User: The target is the CRISPR-associated endonuclease Cas2 from Nitrosopumilus sp.

Target sequence: MGQVSFFEINLSYKDINQILDDLYSNIEKTNNNKIKNIYKILDTSKDAISSSLSPSSLSQSSLSQSSPPKTSTKIKLRHDQWIKIIECCQSNEYITELLESKINFLKKYKQKAIN

Starting antibody Fv, with heavy (HC) and light (LC) chains each numbered sequentially: VH: EVQLVESGGGLVQPGGSLRLSCAASGFTYGSKHFHWVRQAPGKGLEWVGLINTNSGITIYDPKFQDRATISADNSKNTAYLQMNSLRAEDTAVYYCARRVSQRREYWGQGTLVTVSS VL: DIQMTQSPSSLSASVGDRVTITCRASRDIDDILNWYQQKPGKAPKVLIYYADRLKEGVPSRFSGSGSGTDYTLTISSLQPEDFATYYCLQDYNSRGTFGQGTKVEIK

Co-folded model of the target and the binder:
């Protein structure tokens, strides 16, 4: 609406998959267009990253590294869209706590930069 | 009732091409991912690729990247697999699957492609 | 490309036996792994998703475990209807890879 606040949150593929699962379940029940739009953004972002990766860049010998970095992506959404995700995922405490923590951190960061 | 129906299988000569169809019906929310999976007689499952019908993005196993094309017609809720340069080892039952989430996926009954002289 | 190594390729067991089947990924796949059951002439049927979550309607004798690169499907007490071929699938990055399969046969 008039004031738009965006938050950019880095999420792993597992986090995105869990969010997509809960969004899809909500879409089936409610047919909500706002949730459909959020679903499309997340789903497209995940697949776009995957389609651009070389198959060899995903493979890694366990002998060459102890813990390879998890694939993740930056998701930029409005604050109200992040809140809608949290509402859809409220039965998943891990996801809701993760997102609330990241949003709260970003709010504090912006407030510190102003002060 | 949710249904996925593959069609377009049959006998093909080596070096030939095929185009398979996967018609989806009974879903309350439109198609998202169509996957193609094949299984040679007596062998295991082999993932071929997918199309995301929301974005048009396709993703393939590298083994098929050069000779497979997956497409979709959203107005018909149908996905397609085009494969070229067929060989005897491409003989398989070809399944389509629709995964709407990790928890929810649906499979067709498969269509047999036989590559033989 | 992520490789999946499934073992054993086949096993013989009796009704009531505990059966374990393993899959190893060539990299950490963050529990994005499904287990499937396939009977002859039929399409695969999902049993377990996210490594350890039982699909609704699947009997509780099926369970999944593991994390990182190593995953296990367990059937605690094999029933006559469980003689089938089992597959794991990873699709961590939307690129699927099946294990080679494990045929469970009656002894």
């Amino acid at each position: 609406m008039g004031q738009v606040s965006f938050f950019e949150i880095n999420l792993s593929y597992k986090d995105i998959n869990q969010i997509l699962d809960d969004l899809y379940s909500n879409i089936e029940k409610t047919n909500n267009n706002k949730i459909k739009n959020i679903y499309k953004i997340l789903d497209t972002s995940k697949d776009a990253i995957s389609s651009s990766l070389s198959p060899s860049s995903l493979s890694q010998s366990s002998l060459s590294q102890s813990s390879p970095p998890k694939t993740s992506t930056k998701i930029k959404l409005r604050h109200d869209q992040w809140i809608k995700i949290i509402e859809c995922c409220q039965s998943n405490e891990y996801i809701t706590e993760l997102l609330e923590s990241k949003i709260n951190f970003l709010k504090k960061y912006k407030q510190k930069a102003i002060n | 009732e949710v249904q996925l129906v593959e069609s377009g299988g049959g006998l093909v000569q080596p070096g030939g091409s095929l185009r398979l169809s996967c018609a989806a019906s009974g879903f309350t929310y439109g198609s998202k991912h169509f996957h193609w999976v094949r299984q040679a007689p007596g062998k295991g499952l082999e993932w071929v690729g997918l199309i995301n019908t929301n974005s048009g993005i396709t993703i393939y196993d590298p083994k098929f990247q050069d000779r497979a094309t997956i497409s979709a017609d959203n107005s018909k809720n149908t996905a397609y697999l085009q494969m070229n340069s067929l060989r005897a080892e491409d003989t398989a039952v070809y399944y389509c699957a629709r995964r709407v989430s990790q928890r929810r996926e649906y499979w067709g009954q498969g269509t047999l492609v036989t590559v033989s002289s | 490309d992520i490789q999946m190594t499934q073992s054993p390729s086949s096993l013989s067991a009796s009704v009531g036996d505990r059966v374990t089947i393993t899959c190893r990924a060539s990299r950490d796949i963050d529990d994005i792994l499904n287990w499937y059951q396939q009977k002859p002439g039929k399409a695969p049927k999902v049993l377990i998703y996210y490594a350890d979550r039982l699909k609704e309607g699947v009997p509780s004798r099926f369970s999944g475990s593991g994390s990182g690169t190593d995953y296990t499907l367990t059937i605690s007490s094999l029933q006559p209807e469980d003689f089938a071929t089992y597959y794991c699938l990873q699709d961590y990055n939307s690129r699927g890879t099946f294990g080679q399969g494990t045929k469970v046969e009656i002894k």

Advisor: All complexes described here are modeled, and the binding outcomes drawn from them are predictions, not measurements.

User: What does LC Tyr92Asp do?

Advisor: It underperforms the starting design by a wide margin in silico. The tyrosine rests against target Tyr13 and Thr71 and hydrogen-bonds to the Thr71 backbone. The aspartate candidate has no reliable placement, plausibly because a short, charged side chain cannot replace the ring's surface.

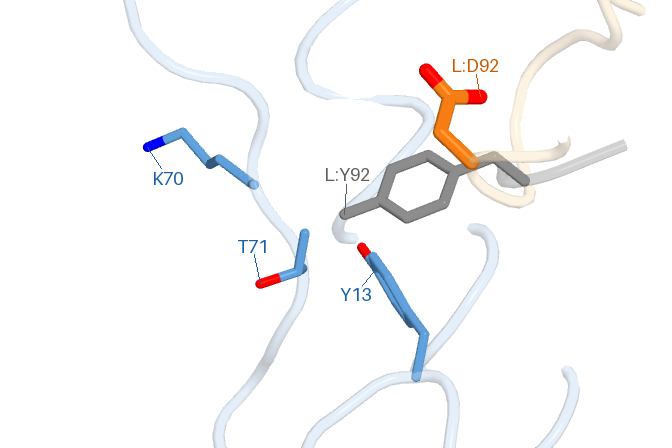
LC Tyr92Asp near target Tyr13, Lys70 and Thr71, with the old side chain gray, the new one orange and target residues blue. Throughout, dashed lines are the polar contacts of just the one model drawn; the text goes by what most predictions agree on, which may be fewer bonds.

User: And HC Arg98Met with LC Ile32Trp and Asn93Met?

Advisor: This candidate underperforms in silico. Originally, HC Arg98 has no steady contact, LC Ile32 meets target Tyr13 and Lys14, and LC Asn93 touches Tyr13 while its backbone bonds to Ser50. The new complex is uncertain, and no single edit can be blamed.

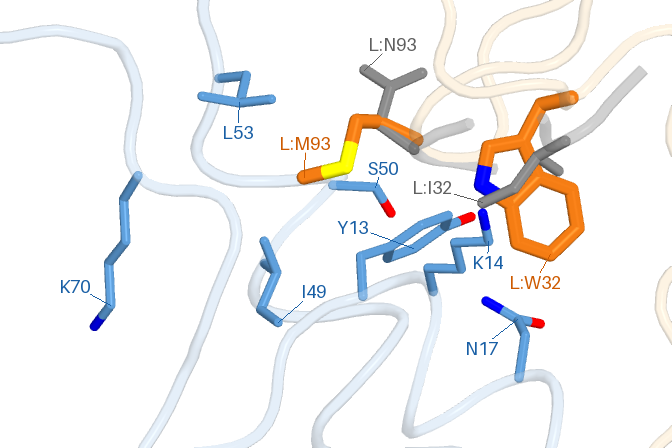
LC Asn93Met and Ile32Trp near target Tyr13, Lys14, Ser50 and Leu53.

User: What about LC Asn93Gln alone?

Advisor: It performs about the same in silico, so the starting design remains the current lead. Glutamine keeps asparagine's contacts, reaches target Leu53 and hydrogen-bonds to Thr71. However, LC Tyr92 stops resting against Thr71, which may offset the gains.

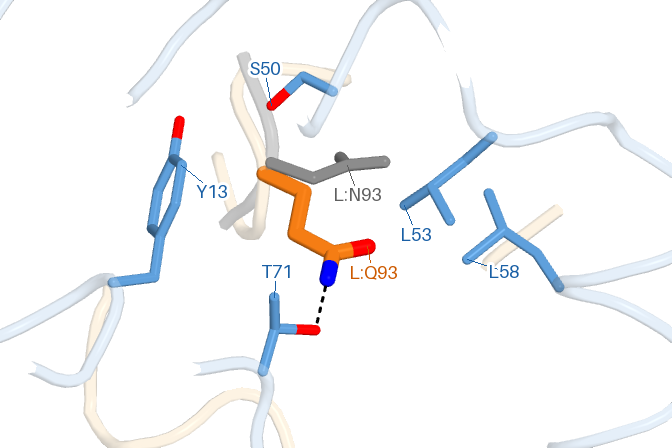
LC Asn93Gln among target Tyr13, Ser50, Leu53 and Thr71.

User: How does HC Asn54Arg fare?

Advisor: In silico, it underperforms badly. The asparagine lies against target Lys40, whereas the arginine candidate cannot be placed with confidence. A long, positive side chain beside that lysine could cause crowding or repulsion.

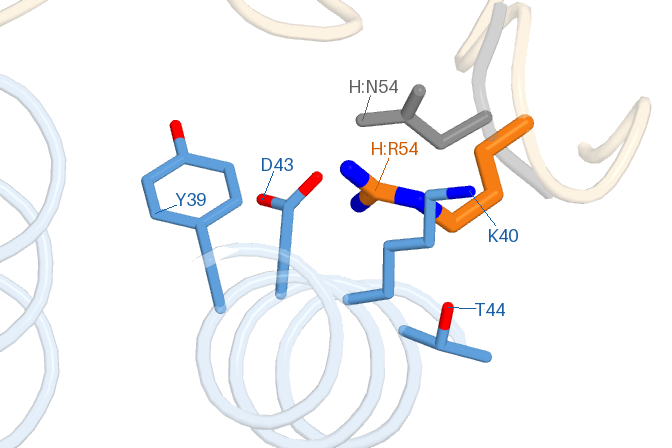
HC Asn54Arg laid onto the earlier design's pose, near target Lys40, Asp43 and Thr44.

User: And HC Asn52Pro?

Advisor: It underperforms the current lead in silico. Asparagine hydrogen-bonds to target Asp43 and Asp47, but proline has no donor and only grazes Asp47. Nearby HC Ser55 and Ile57 also lose contacts, suggesting that the asparagine helps seat this loop.

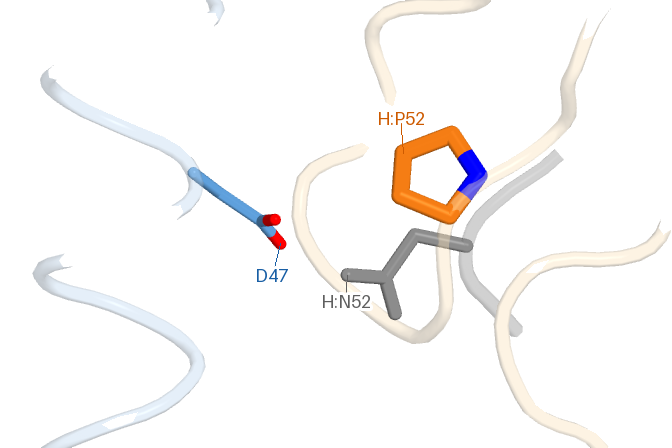
HC Asn52Pro beside target Asp47, with the old binder laid onto the new pose.

User: What happens with HC Ile59His?

Advisor: The candidate underperforms in silico. Isoleucine sits against target Ser50 and Ser51, and with histidine the binding arrangement is unresolved. A flat, polar ring may fit this stretch of helix less well.

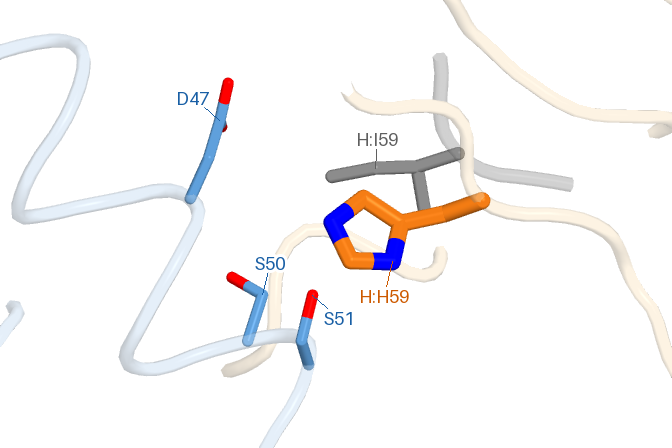
HC Ile59His near target Asp47, Ser50 and Ser51.

User: Suppose HC Ser55Asn joins LC Asp31Thr and Arg95Thr?

Advisor: Together they underperform in silico. In the current lead, HC Ser55 touches target Thr44, LC Asp31 forms a salt bridge with Lys14, and LC Arg95 hydrogen-bonds to the Ser50 and Leu53 backbones. Threonine lacks their charge and arginine's reach, but the new model is too uncertain to show what matters.

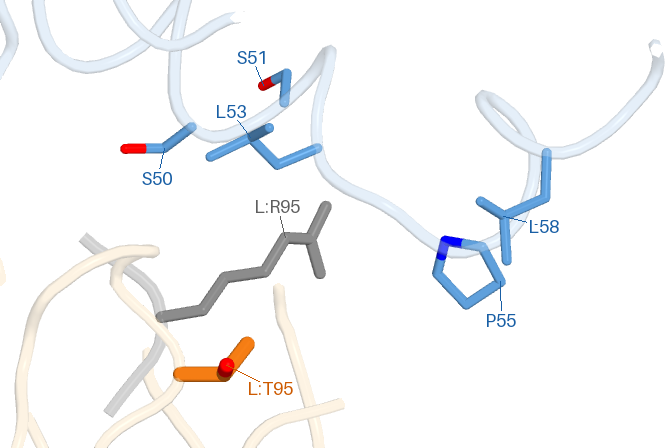
LC Arg95Thr near target Ser50, Ser51 and Leu53.

User: What does LC Tyr50Leu do?

Advisor: It underperforms in silico. The tyrosine lies along target Asn17 and Gln18 and hydrogen-bonds to their backbones and to Asp21. Leucine merely brushes Gln18, so the lost ring and hydroxyl probably explain the drop.

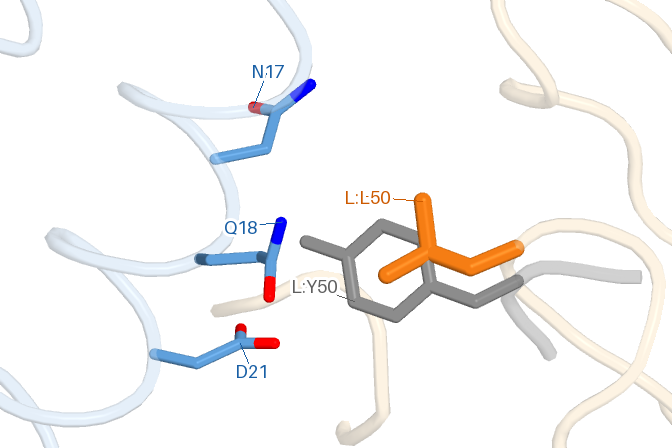
LC Tyr50Leu facing target Asn17, Gln18 and Asp21.

User: And LC Ile32Phe, Tyr92Pro and Ser94Glu?

Advisor: This combination heavily underperforms in silico. LC Ile32 and Tyr92 both meet target Tyr13 in the current lead, and LC Ser94 hydrogen-bonds to Asp47. No dependable arrangement emerges afterward. Glutamate could repel Asp47 and proline removes the aromatic ring, but these effects cannot be separated.

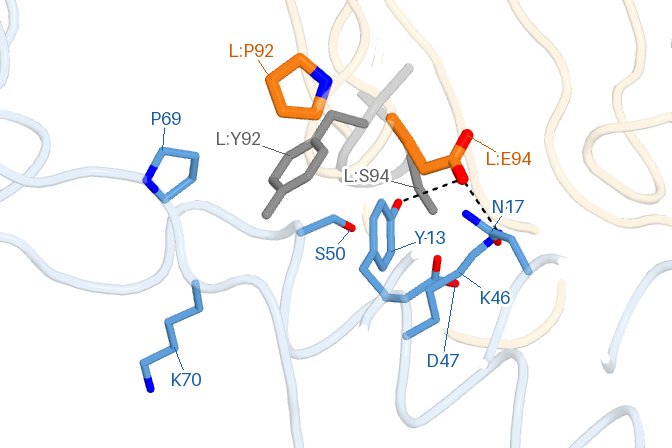
LC Ser94Glu and Tyr92Pro near target Tyr13, Asp47 and Ser50.

User: How about LC Asn93Leu?

Advisor: It outperforms the starting design in silico and becomes the current lead. Leucine retains the contact with target Tyr13 and the backbone bond to Ser50, while adding contacts with Leu53 and Thr71. Glutamine reaches these residues too without benefit, so a nonpolar side chain seems to suit this partly hydrophobic patch.

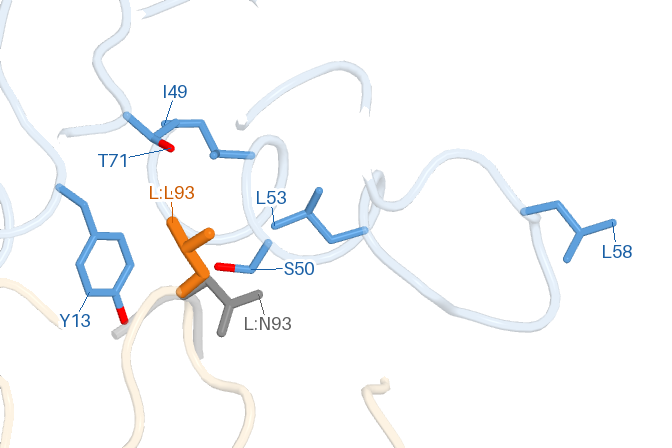
LC Asn93Leu among target Tyr13, Ser50, Leu53 and Thr71.

User: What does HC Ile57Leu do on that background?

Advisor: In silico, it outperforms the current lead and replaces it, carrying LC Leu93 forward. Both isomers rest against target Asp47. LC Ser94 gains a hydrogen bond to Ser50, while HC His33 and Asn52 lose contacts with Asp47 and HC Asn54 leaves Lys40. These shifts do not clearly explain the gain.

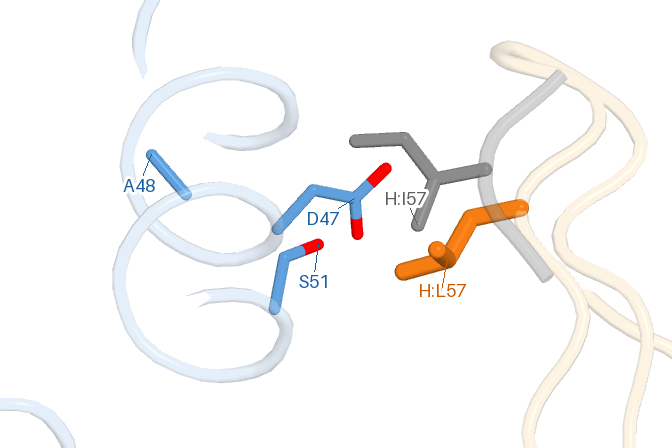
HC Ile57Leu near target Asp47, Ala48 and Ser51.

User: And HC Tyr29Phe with LC Asp31Leu and Leu93Asp?

Advisor: The candidate underperforms by a large margin in silico. HC Phe29 keeps tyrosine's contacts with target Tyr24, Ile27, Lys36 and Tyr39 and adds Lys40, but loses a backbone bond to Tyr24. LC Leu31 gives up the Lys14 salt bridge, and LC Asp93 loses Tyr13 and Thr71, only skimming Ser50 and Leu53. The LC edits look costlier, though neither is tested alone.

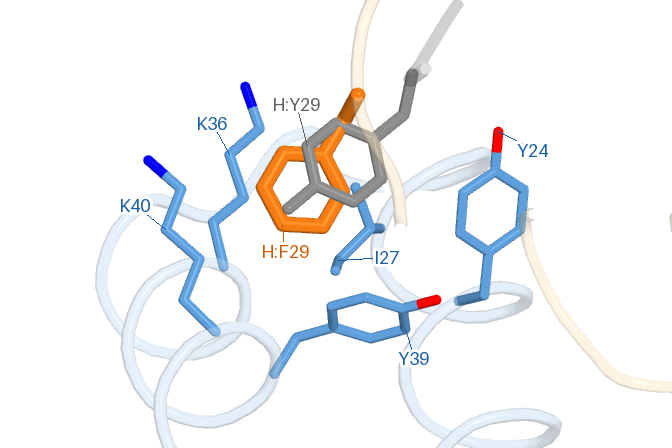
HC Tyr29Phe near target Tyr24, Ile27, Lys36, Tyr39 and Lys40.

User: What about LC Tyr50Thr?

Advisor: Threonine underperforms tyrosine in silico. The hydrogen bonds to target Asn17 and Asp21 and the contact with Gln18 give way to a faint touch on Lys14. Threonine has a hydroxyl, but apparently too short a reach to use it here.

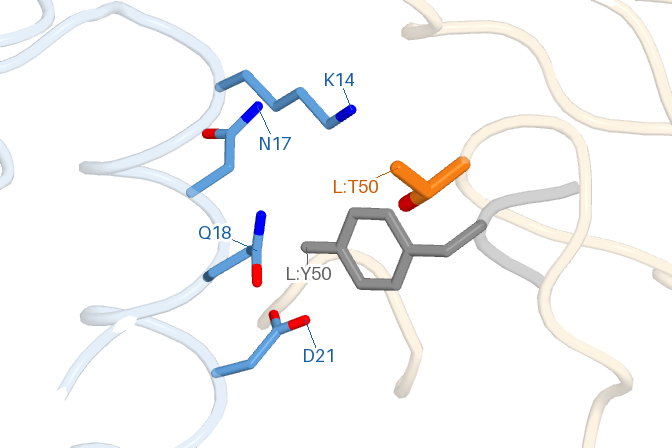
LC Tyr50Thr near target Lys14, Asn17, Gln18 and Asp21.

User: And LC Tyr50Met?

Advisor: It also underperforms in silico. Methionine settles against target Lys14, giving up tyrosine's contacts with Asn17, Gln18 and Asp21. Together with leucine and threonine, this suggests that the position needs both reach and hydrogen bonding.

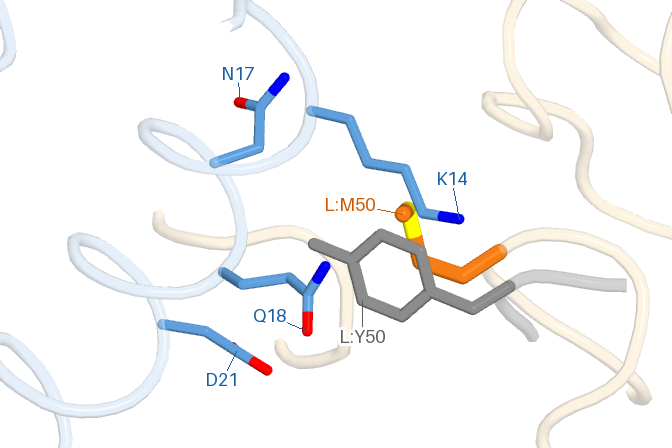
LC Tyr50Met near target Lys14, Asn17, Gln18 and Asp21.

User: How do HC Val100Gln, Ser101Thr and Arg103Asp fare?

Advisor: They outperform the current lead in silico and are kept. HC Gln100 preserves valine's contact with target Tyr24 and adds hydrogen bonds to Tyr24 and Glu28. HC Thr101 keeps serine's contact with Asp21 and also reaches Tyr24. HC Arg103 only grazes Ser25 in the preceding lead, and its replacement has no steady contact. Fuller engagement of Tyr24 and Glu28 may account for the gain, but no edit earns credit individually.

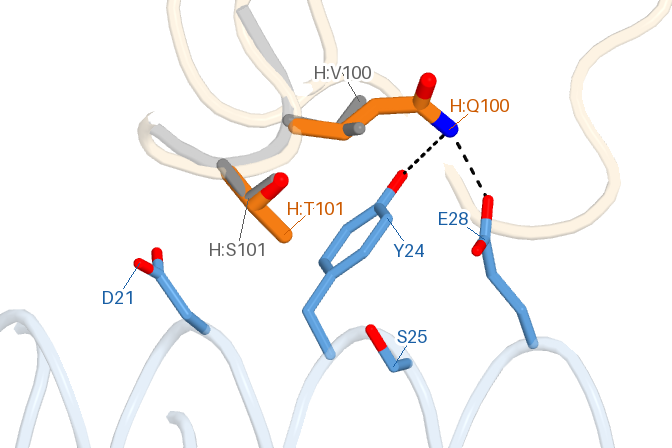
HC Val100Gln and Ser101Thr near target Asp21, Tyr24, Ser25 and Glu28.

User: Which design is best overall?

Advisor: That last candidate, combining LC Asn93Leu with HC Ile57Leu, Val100Gln, Ser101Thr and Arg103Asp. It far outperforms the start in silico, with a confidently modeled interface.

Final sequence: VH: EVQLVESGGGLVQPGGSLRLSCAASGFTYGSKHFHWVRQAPGKGLEWVGLINTNSGLTIYDPKFQDRATISADNSKNTAYLQMNSLRAEDTAVYYCARRQTQDREYWGQGTLVTVSS VL: DIQMTQSPSSLSASVGDRVTITCRASRDIDDILNWYQQKPGKAPKVLIYYADRLKEGVPSRFSGSGSGTDYTLTISSLQPEDFATYYCLQDYLSRGTFGQGTKVEIK

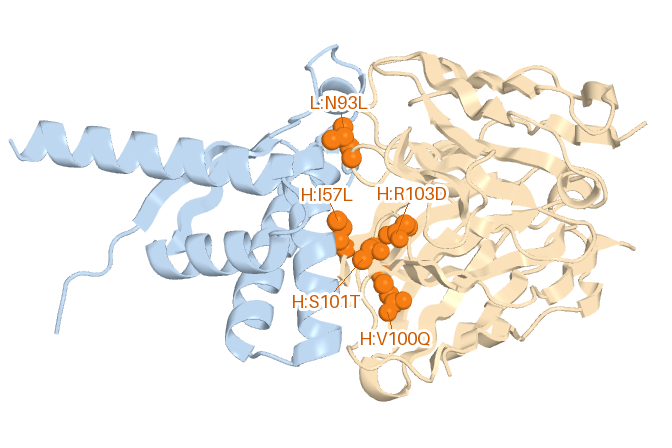
The whole final complex, with the target pale blue, the binder pale orange and side chains that differ from the start as orange spheres.

User: What does this target want from a binder?

Advisor: Around target Tyr13, the predictions favor an aromatic ring at LC position 92 and leucine at 93, with LC Ile32 alongside. They favor tyrosine at LC position 50, bonding to target Asn17 and Asp21, and the best design retains LC Asp31 opposite Lys14.

Near target Tyr24 and Glu28, they favor HC Gln100 and Thr101 as part of a set with Asp103, while HC Tyr29 supplies an aromatic contact and HC Arg104 a salt bridge. Along target Asp43 to Ser51, they favor a hydrogen-bond donor such as HC Asn52, with aliphatic HC Leu57 and Ile59.

They disfavor aspartate at LC position 92, leucine, threonine or methionine at LC 50, proline at HC 52, arginine at HC 54 and histidine at HC 59. Removing LC Asp31's charge or placing an acid at LC 93 or 94 also looks risky, though that evidence comes only from combined edits.